User: The target is an anti-sigma factor antagonist from Chromatiaceae.

Target sequence: MQLFWEMLDGDILKITLDGRLDVDGTNAVDVQLTTLAATKRTAILLDLHRVDFLASIGIRTLLICAKTAARRGGTLVLVRPRPMVRAVLDRSGVSSLIPVYADTETALRAIARAGGERRGAEQDTGDRKSSRRD

Starting minibinder: NNEIAKRKSPAKLAKAKEILARQDEALKDPGSIDFAASKEEALAAARALWDDPEFNEDNEDEYINLITQSLFMLFVLFVMEEAQ

Here is the predicted structure of the unmutated complex.
């Protein structure tokens, strides 16, 4: 498991994981992921396109990182999970707690809406479940 | 109400434990399970913990453990439903 990160425009941190989120893979990146999630208020795109396995310890780390980002006034979202990983995220219900997007552009648009200015556009069907970021 | 100790107690943790115990017992007779309702209940327990204002850095392990158990129950219910 390897971790790469870069800053995108608009103070967005893109983190790319490459490998397996099993016991060994999660332990290899856990500290770096948690440190990045605790960095000042940023939106984090966690790119899962090169992740080919997701175990329960990986899910636990994703939940901790998402909660850490939220405590810092930021957000963490998952992008581009492969079909097997997406199925795990959906059946485990993680996708109901952490936003998941099929592509980076869709995630960037959602972050821009939630970043505090376009909220009014998404809110009026009386829905609290399709509305926004969480 | 006159009970204060409960004011700091994690009531949502206790409720999640109760739901998990009941659903674990129900898995002994899968033919009797309302899978749609049970999946929604497991997910709601996880969400209630996730959004709980009492969830903080000091109790993170306990909250994450129960959230993870509730999500695992949801996964098990999906698998059992497909096996029916």
């Amino acid at each position: 498991m390897q971790l790469f990160w870069e800053m995108l425009d608009g103070d967005i941190l893109k983190i790319t994981l490459d490998g397996r989120l099993d016991v060994d893979g999660t332990n290899a990146v856990d500290v770096q992921l948690t440190t990045l999630a605790a960095t000042k208020r940023t939106a984090i795109l966690l790119d899962l396109h090169r992740v080919d396995f997701l175990a329960s310890i990986g899910i636990r780390t994703l939940l901790i990182c998402a909660k850490t980002a939220a405590r810092r006034g930021g957000t963490l979202v998952l992008v581009r999970p492969r079909p097997m990983v997406r199925a795990v995220l959906d059946r485990s219900g993680v996708s109901s707690l952490i936003p998941v997007y099929a592509d980076t552009e869709t995630a960037l648009r959602a972050i821009a809406r939630a970043g505090g200015e376009r909220r009014g556009a998404e809110q009026d069907t009386g829905d609290r479940k399709s509305s926004r970021r969480d | 109400n006159n009970e204060i100790a409960k004011r700091k107690s994690p009531a949502k943790l206790a409720k999640a434990k109760e739901i998990l115990a009941r659903q674990d017992e129900a898995l002994k007779d899968p033919g009797s399970i309302d899978f749609a309702a049970s999946k929604e209940e497991a997910l709601a327990a996880a969400r209630a913990l996730w959004d709980d204002p009492e969830f903080n850095e000091d109790n993170e392990d306990e909250y994450i453990n129960l959230i993870t158990q509730s999500l695992f129950m949801l996964f098990v219910l999906f698998v059992m439903e497909e096996a029916q």

How does this design sit on the target?

Model: The structures and binding effects described here are all computed, not measured. The binder uses its second and third helices and the loop between them. From helix 2, Arg47 and Trp50 meet target Leu97, and Trp50 also reaches target Leu63, Ala66 and Lys67. The loop lies against target Lys67 and Arg71. Helix 3 runs from Glu60, paired with target Arg71, past target Arg60 and Ser92, to Glu82, paired with target Arg91.

User: Binder Phe78, in helix 3, rests against target Arg91. Is the Phe78→Thr variant predicted to be the better binder?

Model: Yes, it is predicted better and becomes the working design. Thr78 still touches Arg91, while binder Leu71 gains target Leu63 and binder Phe75 gains target Ser92. The smaller side chain may let the helix settle closer.

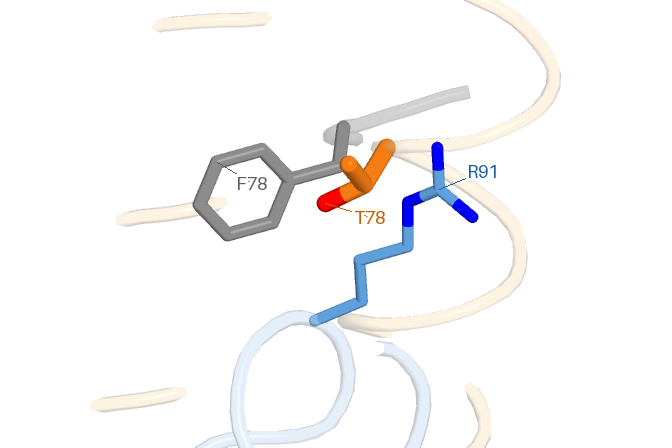
Phe78→Thr beside target Arg91, with the old side chain gray, the new one orange and target residues blue. Throughout, dashed lines are the polar contacts of just the one model drawn; the text goes by what most predictions agree on, which may be fewer bonds.

User: Binder Trp50 contacts target Leu63, Ala66, Lys67 and Leu97, and binder Glu60 forms a salt bridge with target Arg71. Would Trp50→Val with Glu60→Leu loosen the grip?

Model: Yes, the predicted grip loosens greatly, and no reliable bound arrangement emerges. Losing the broad ring or the charge pair could be responsible, but this variant cannot separate them.

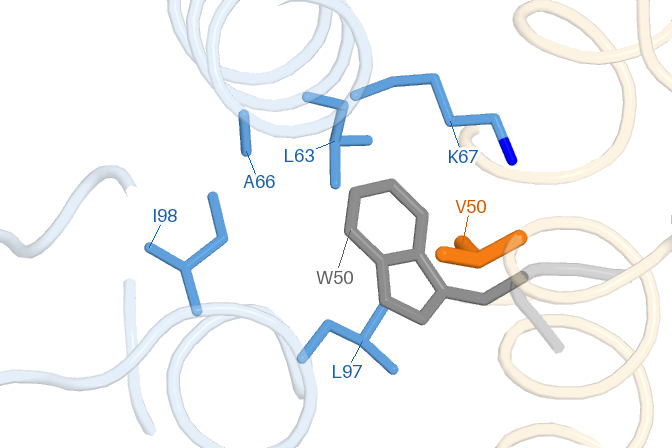
Trp50→Val beside target Leu63, Ala66, Lys67 and Leu97.

User: Glu57, in the binder's loop, leans on target Arg71. Does binding go down after Glu57→Asp?

Model: No, predicted binding stays about level, so Glu57 remains. Asp57 forms a salt bridge with Arg71, and binder Phe55 also comes against that arginine. Competition from water may leave the charge pair little net value.

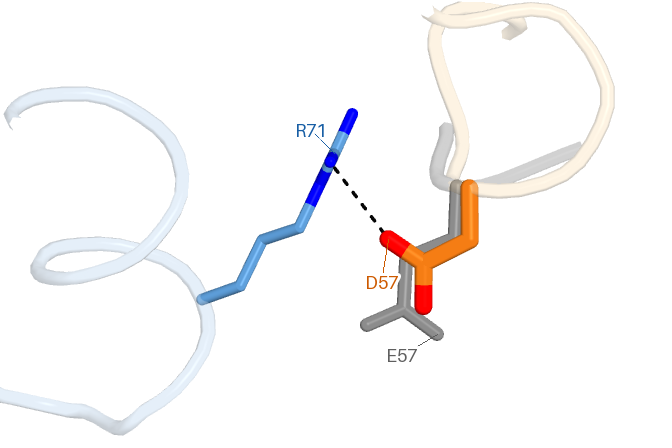
Glu57→Asp beside target Arg71.

User: Take Trp50→Val alone, replacing the ring that spans target Leu63, Ala66, Lys67 and Leu97. Is that predicted to bind better?

Model: No, it is predicted far worse, again without a dependable placement on the target. This edit is enough to do the damage, probably because valine is too short to cover the patch.

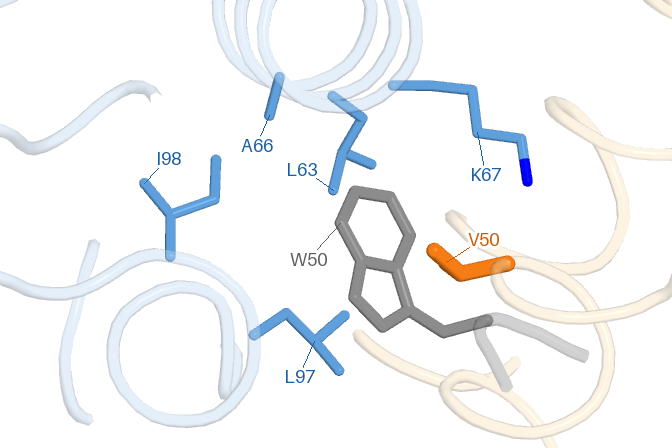
Trp50→Val with target Leu63, Ala66, Lys67, Leu97 and Ile98.

User: In the working design, Arg47 hydrogen-bonds to target Ser96, Trp50 covers its patch, and binder Ile64 touches target Arg60, Leu63 and Ile64. Would Arg47→Ser, Trp50→Val and Ile64→Met together lose grip?

Model: Yes, the modelled grip is far looser. Ser47 only grazes target Leu97, and Val50 retains just the backbone hydrogen bond to target Lys67, while Met64 keeps isoleucine's partners. Binder Leu43 gains target Ser96 and Leu97, but binder Leu71 loses target Leu63 and Val94. The missing tryptophan could account for the drop, leaving the other edits' effects unknown.

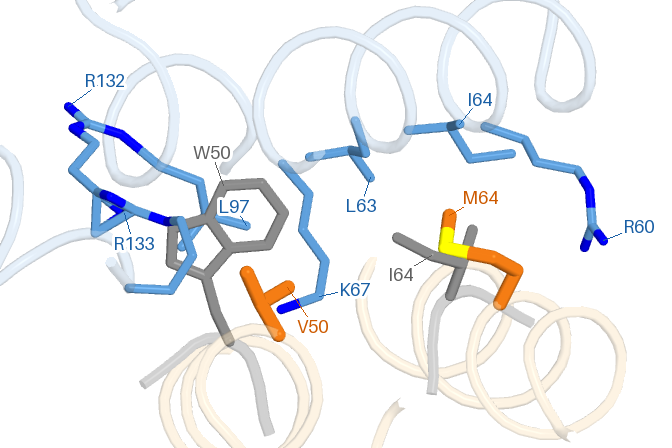
Trp50→Val and Ile64→Met near target Arg60, Leu63, Ile64, Lys67 and Leu97.

User: Binder Asn56, in the loop, has a backbone hydrogen bond to target Arg71, and Leu74, in helix 3, touches target Ser92. Does binding fall with Asn56→Val and Leu74→Gln?

Model: Yes, it is predicted to fall. Val56 keeps the backbone bond, and Gln74 hydrogen-bonds to the backbone of target Arg91. However, binder Glu57, Leu71 and Thr78 lose their packing against target Arg71, Leu63 and Arg91, respectively. The new bond may not repay that looser fit, though neither edit can be blamed individually.

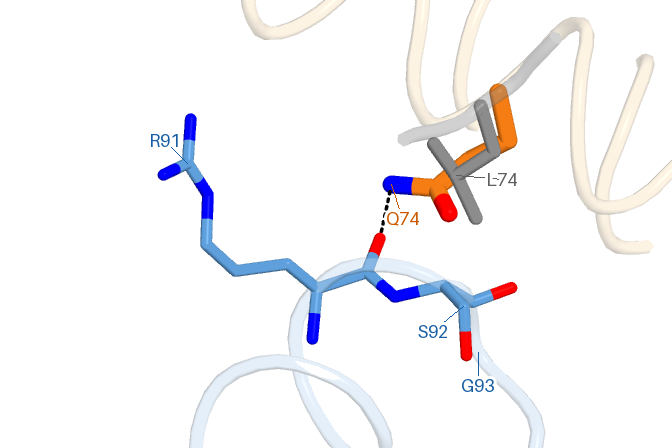
Leu74→Gln beside target Arg91, Ser92 and Gly93.

User: Binder Trp50 lies along the positively charged target Lys67 as well as nonpolar residues. Is Trp50→Asp predicted to make a better binder?

Model: No, it is predicted far worse. Asp50 forms a salt bridge with Lys67, keeps the backbone bond and touches target Leu97, but leaves target Leu63 and Ala66. This patch apparently values nonpolar coverage above a matching charge.

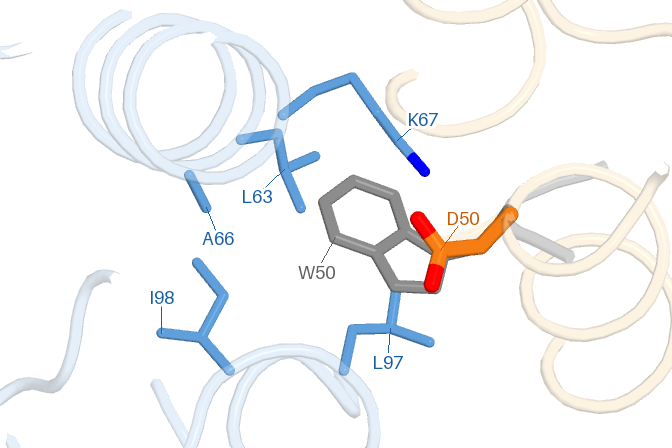
Trp50→Asp beside target Leu63, Ala66, Lys67 and Leu97.

User: Binder Leu71 sits among target Leu63, Ser92, Gly93, Val94 and Leu97. Binder Phe75 touches target Val88, Arg91 and Ser92, and binder Asn56 bonds to target Arg71. Would Asn56→Met, Leu71→Asp and Phe75→Tyr weaken the hold?

Model: Yes, the expected hold is much weaker, and the placement is too uncertain to read contacts from. Burying aspartate's charge in a largely nonpolar pocket is a plausible cause, but the other edits may contribute.

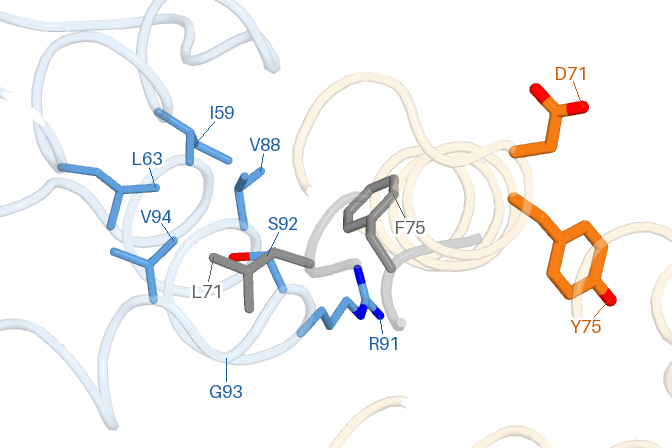
Leu71→Asp and Phe75→Tyr, overlaid on the working design's pose, near target Leu63, Val88, Arg91, Ser92 and Val94.

User: Binder Glu60 pairs with target Arg71, and binder Leu71 occupies that pocket. Is the variant with Glu60→Phe and Leu71→Phe predicted better?

Model: Yes, it is predicted better, and both edits enter the working design. Phe60 trades the salt bridge for contact with target Ile64, Lys67 and Arg71, while binder Glu57 loses Arg71. Phe71 keeps leucine's partners. Lysine and arginine have long hydrocarbon stems, which may suit a ring at binder position 60, but this pair alone cannot assign credit.

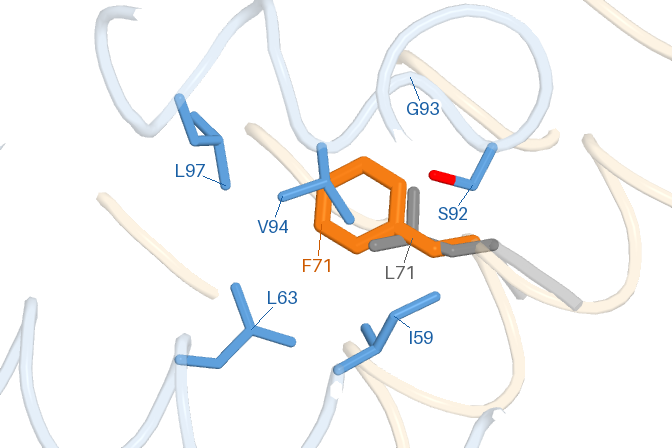
Leu71→Phe among target Leu63, Ser92, Gly93, Val94 and Leu97.

User: Binder Phe71 now meets target Leu63, Ser92, Gly93, Val94 and Leu97. Does binding drop on reverting it, Phe71→Leu?

Model: No, computed binding holds about level, and the working design keeps Phe71. Leucine reaches the same residues, and binder Ile67 gains target Leu63. Either side chain seems adequate, which points to Phe60 as the source of the preceding gain.

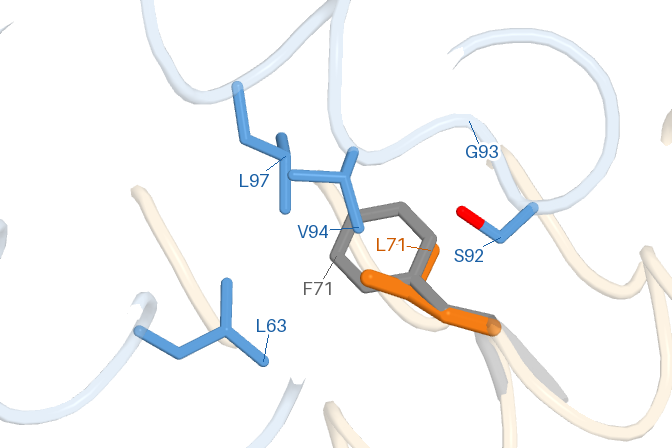
Phe71→Leu among target Leu63, Ser92, Gly93, Val94 and Leu97.

User: Binder Trp50 still spans target Leu63, Ala66, Lys67 and Leu97, and binder Phe60 covers target Ile64, Lys67 and Arg71. Would Trp50→Leu with Phe60→Asp cost grip?

Model: Yes, the predicted grip slackens sharply, with no trustworthy bound structure. Removing both rings around target Lys67 probably strips away too much packing, although leucine's own effect is not isolated.

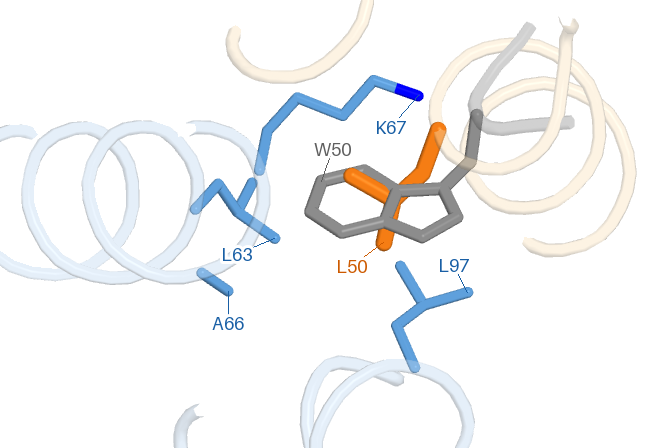
Trp50→Leu beside target Leu63, Ala66, Lys67 and Leu97.

User: Does binding decline with Phe60→Glu alone, which takes the ring off target Ile64, Lys67 and Arg71?

Model: Yes, it is predicted to decline steeply. Glu60 touches target Ile64 and restores the salt bridge to Arg71, but does not cover Lys67. Farther along, binder Phe75 loses target Val88 and Ser92, and binder Thr78 loses target Arg91. The ring may therefore help seat the whole helix.

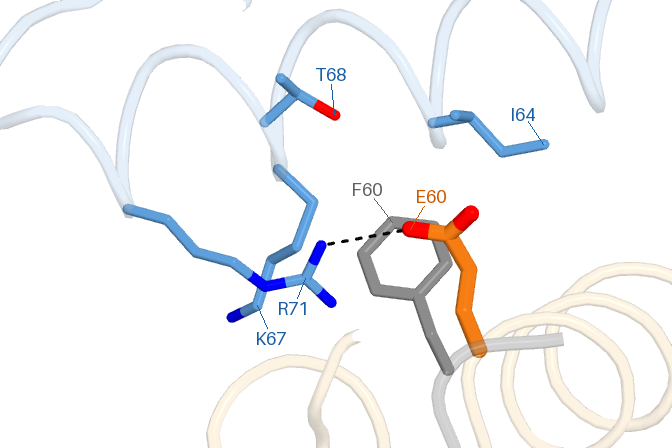
Phe60→Glu beside target Ile64, Lys67, Thr68 and Arg71.

User: Phe60→Ile replaces the ring on those same target residues with a branched nonpolar side chain. Is that predicted to be the better binder?

Model: No, it is predicted far worse. Ile60 reaches only target Ile64, and binder Thr68, Phe71 and Leu74 lose target Arg60, Leu63 and Ser92, respectively. Being nonpolar seems insufficient here without the ring's reach and flat face.

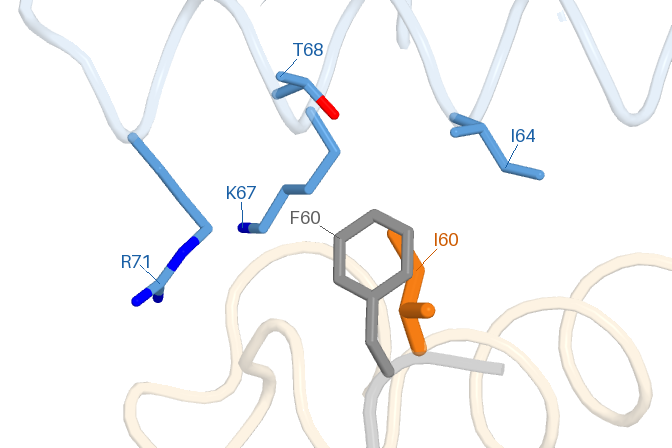
Phe60→Ile beside target Ile64, Lys67, Thr68 and Arg71.

User: Binder Arg7, in a loop, has no consistent target contact, Phe71 fills its pocket, and neighboring Phe72 touches target Ser56. Would Arg7→Met, Phe71→Leu and Phe72→Val loosen the grip?

Model: No, the predicted grip tightens, and all three enter the working design. Met7 likewise has no lasting contact, Leu71 meets target Leu63, Ser92, Val94 and Leu97, and Val72 still touches target Ser56. The contacts do not explain the gain. Phe71→Leu was about neutral alone, suggesting a role for the other edits, but neither is isolated.

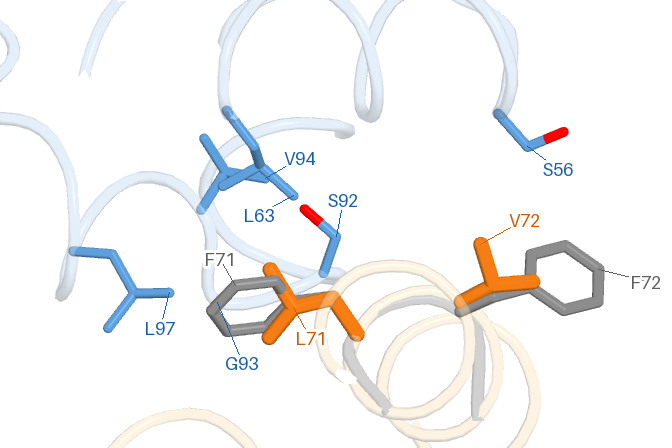
Phe71→Leu and Phe72→Val near target Ser56, Leu63, Ser92, Val94 and Leu97.

User: With binder Leu71 back against target Leu63, Ser92, Val94 and Leu97, does binding go down after Leu71→Gln?

Model: Yes, modelled binding goes down. Gln71 hydrogen-bonds to the backbone of target Gly93 but loses target Leu97, while binder Phe75 gains a backbone bond with target Arg91. These bonds probably fail to offset burying a polar amide among nonpolar side chains.

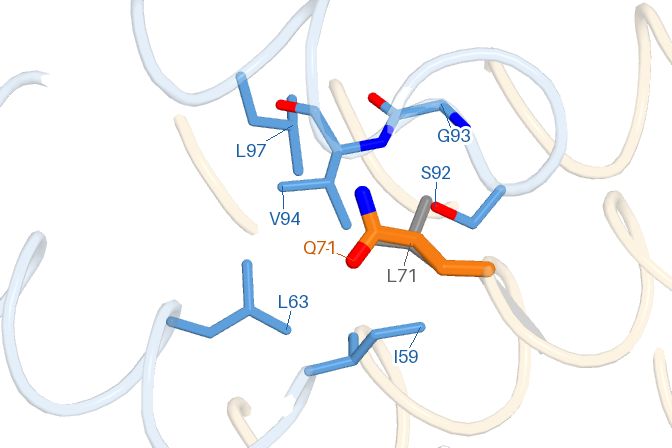
Leu71→Gln among target Leu63, Ser92, Gly93, Val94 and Leu97.

User: Binder Asn56 now only brushes target Arg71, and binder Val72 touches target Ser56. Is Asn56→Gly with Val72→Trp predicted to bind better?

Model: No, it is predicted comparable, so the working design stands. Gly56 still just brushes Arg71, while Trp72 spreads across target Ala55, Ser56 and Ile59. Binder Arg47 gains a hydrogen bond to target Ser96, and binder Phe55 loses its backbone bond to target Arg71. The extra coverage may add little, or the edits may cancel.

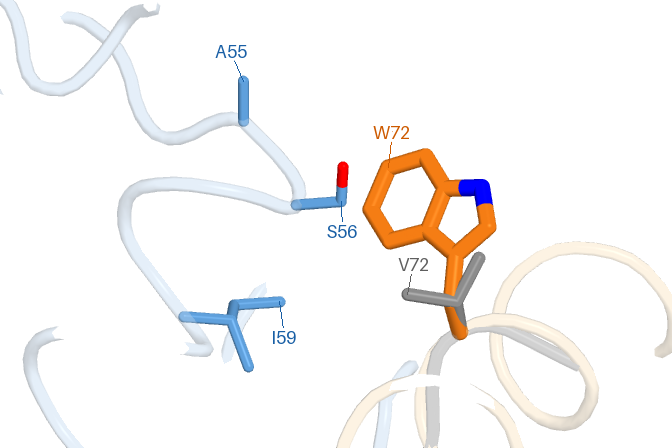
Val72→Trp beside target Ala55, Ser56 and Ile59.

User: Which design ranks best overall?

Model: It is the working design carrying Arg7→Met, Glu60→Phe, Phe72→Val and Phe78→Thr, with binder position 71 back at leucine. It is predicted to bind far better than the start, and its interface is modelled with confidence.

Final sequence: NNEIAKMKSPAKLAKAKEILARQDEALKDPGSIDFAASKEEALAAARALWDDPEFNEDNFDEYINLITQSLVMLFVLTVMEEAQ

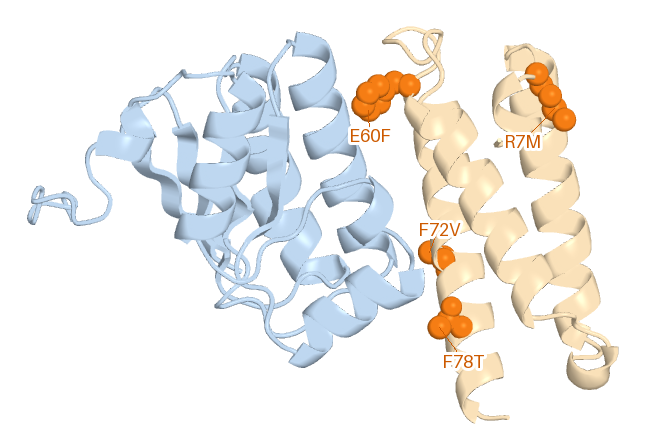
The whole final complex, with the target pale blue, the binder pale orange and side chains that differ from the start as orange spheres.

User: What does this target want from a binder?

Model: The predictions favor two aromatic side chains flanking target Lys67: tryptophan at binder position 50, covering target Leu63, Ala66 and Leu97, and phenylalanine at binder position 60, covering target Ile64. They also favor leucine or phenylalanine at binder position 71, in the pocket lined by target Leu63, Val94 and Leu97.

Near target Arg91 and Ser92, threonine is preferred to phenylalanine at binder position 78, alongside the retained Leu74, Phe75 and Glu82, whose individual contributions are untested. Binder position 57 accepts either acidic residue, and position 72 appears to accommodate small or large nonpolar side chains.

The predictions argue against valine or aspartate at binder position 50, glutamate or isoleucine at 60, and polar side chains at 71. At these positions, they favor broad, well-fitted nonpolar contact over a salt bridge or hydrogen bond gained at its expense.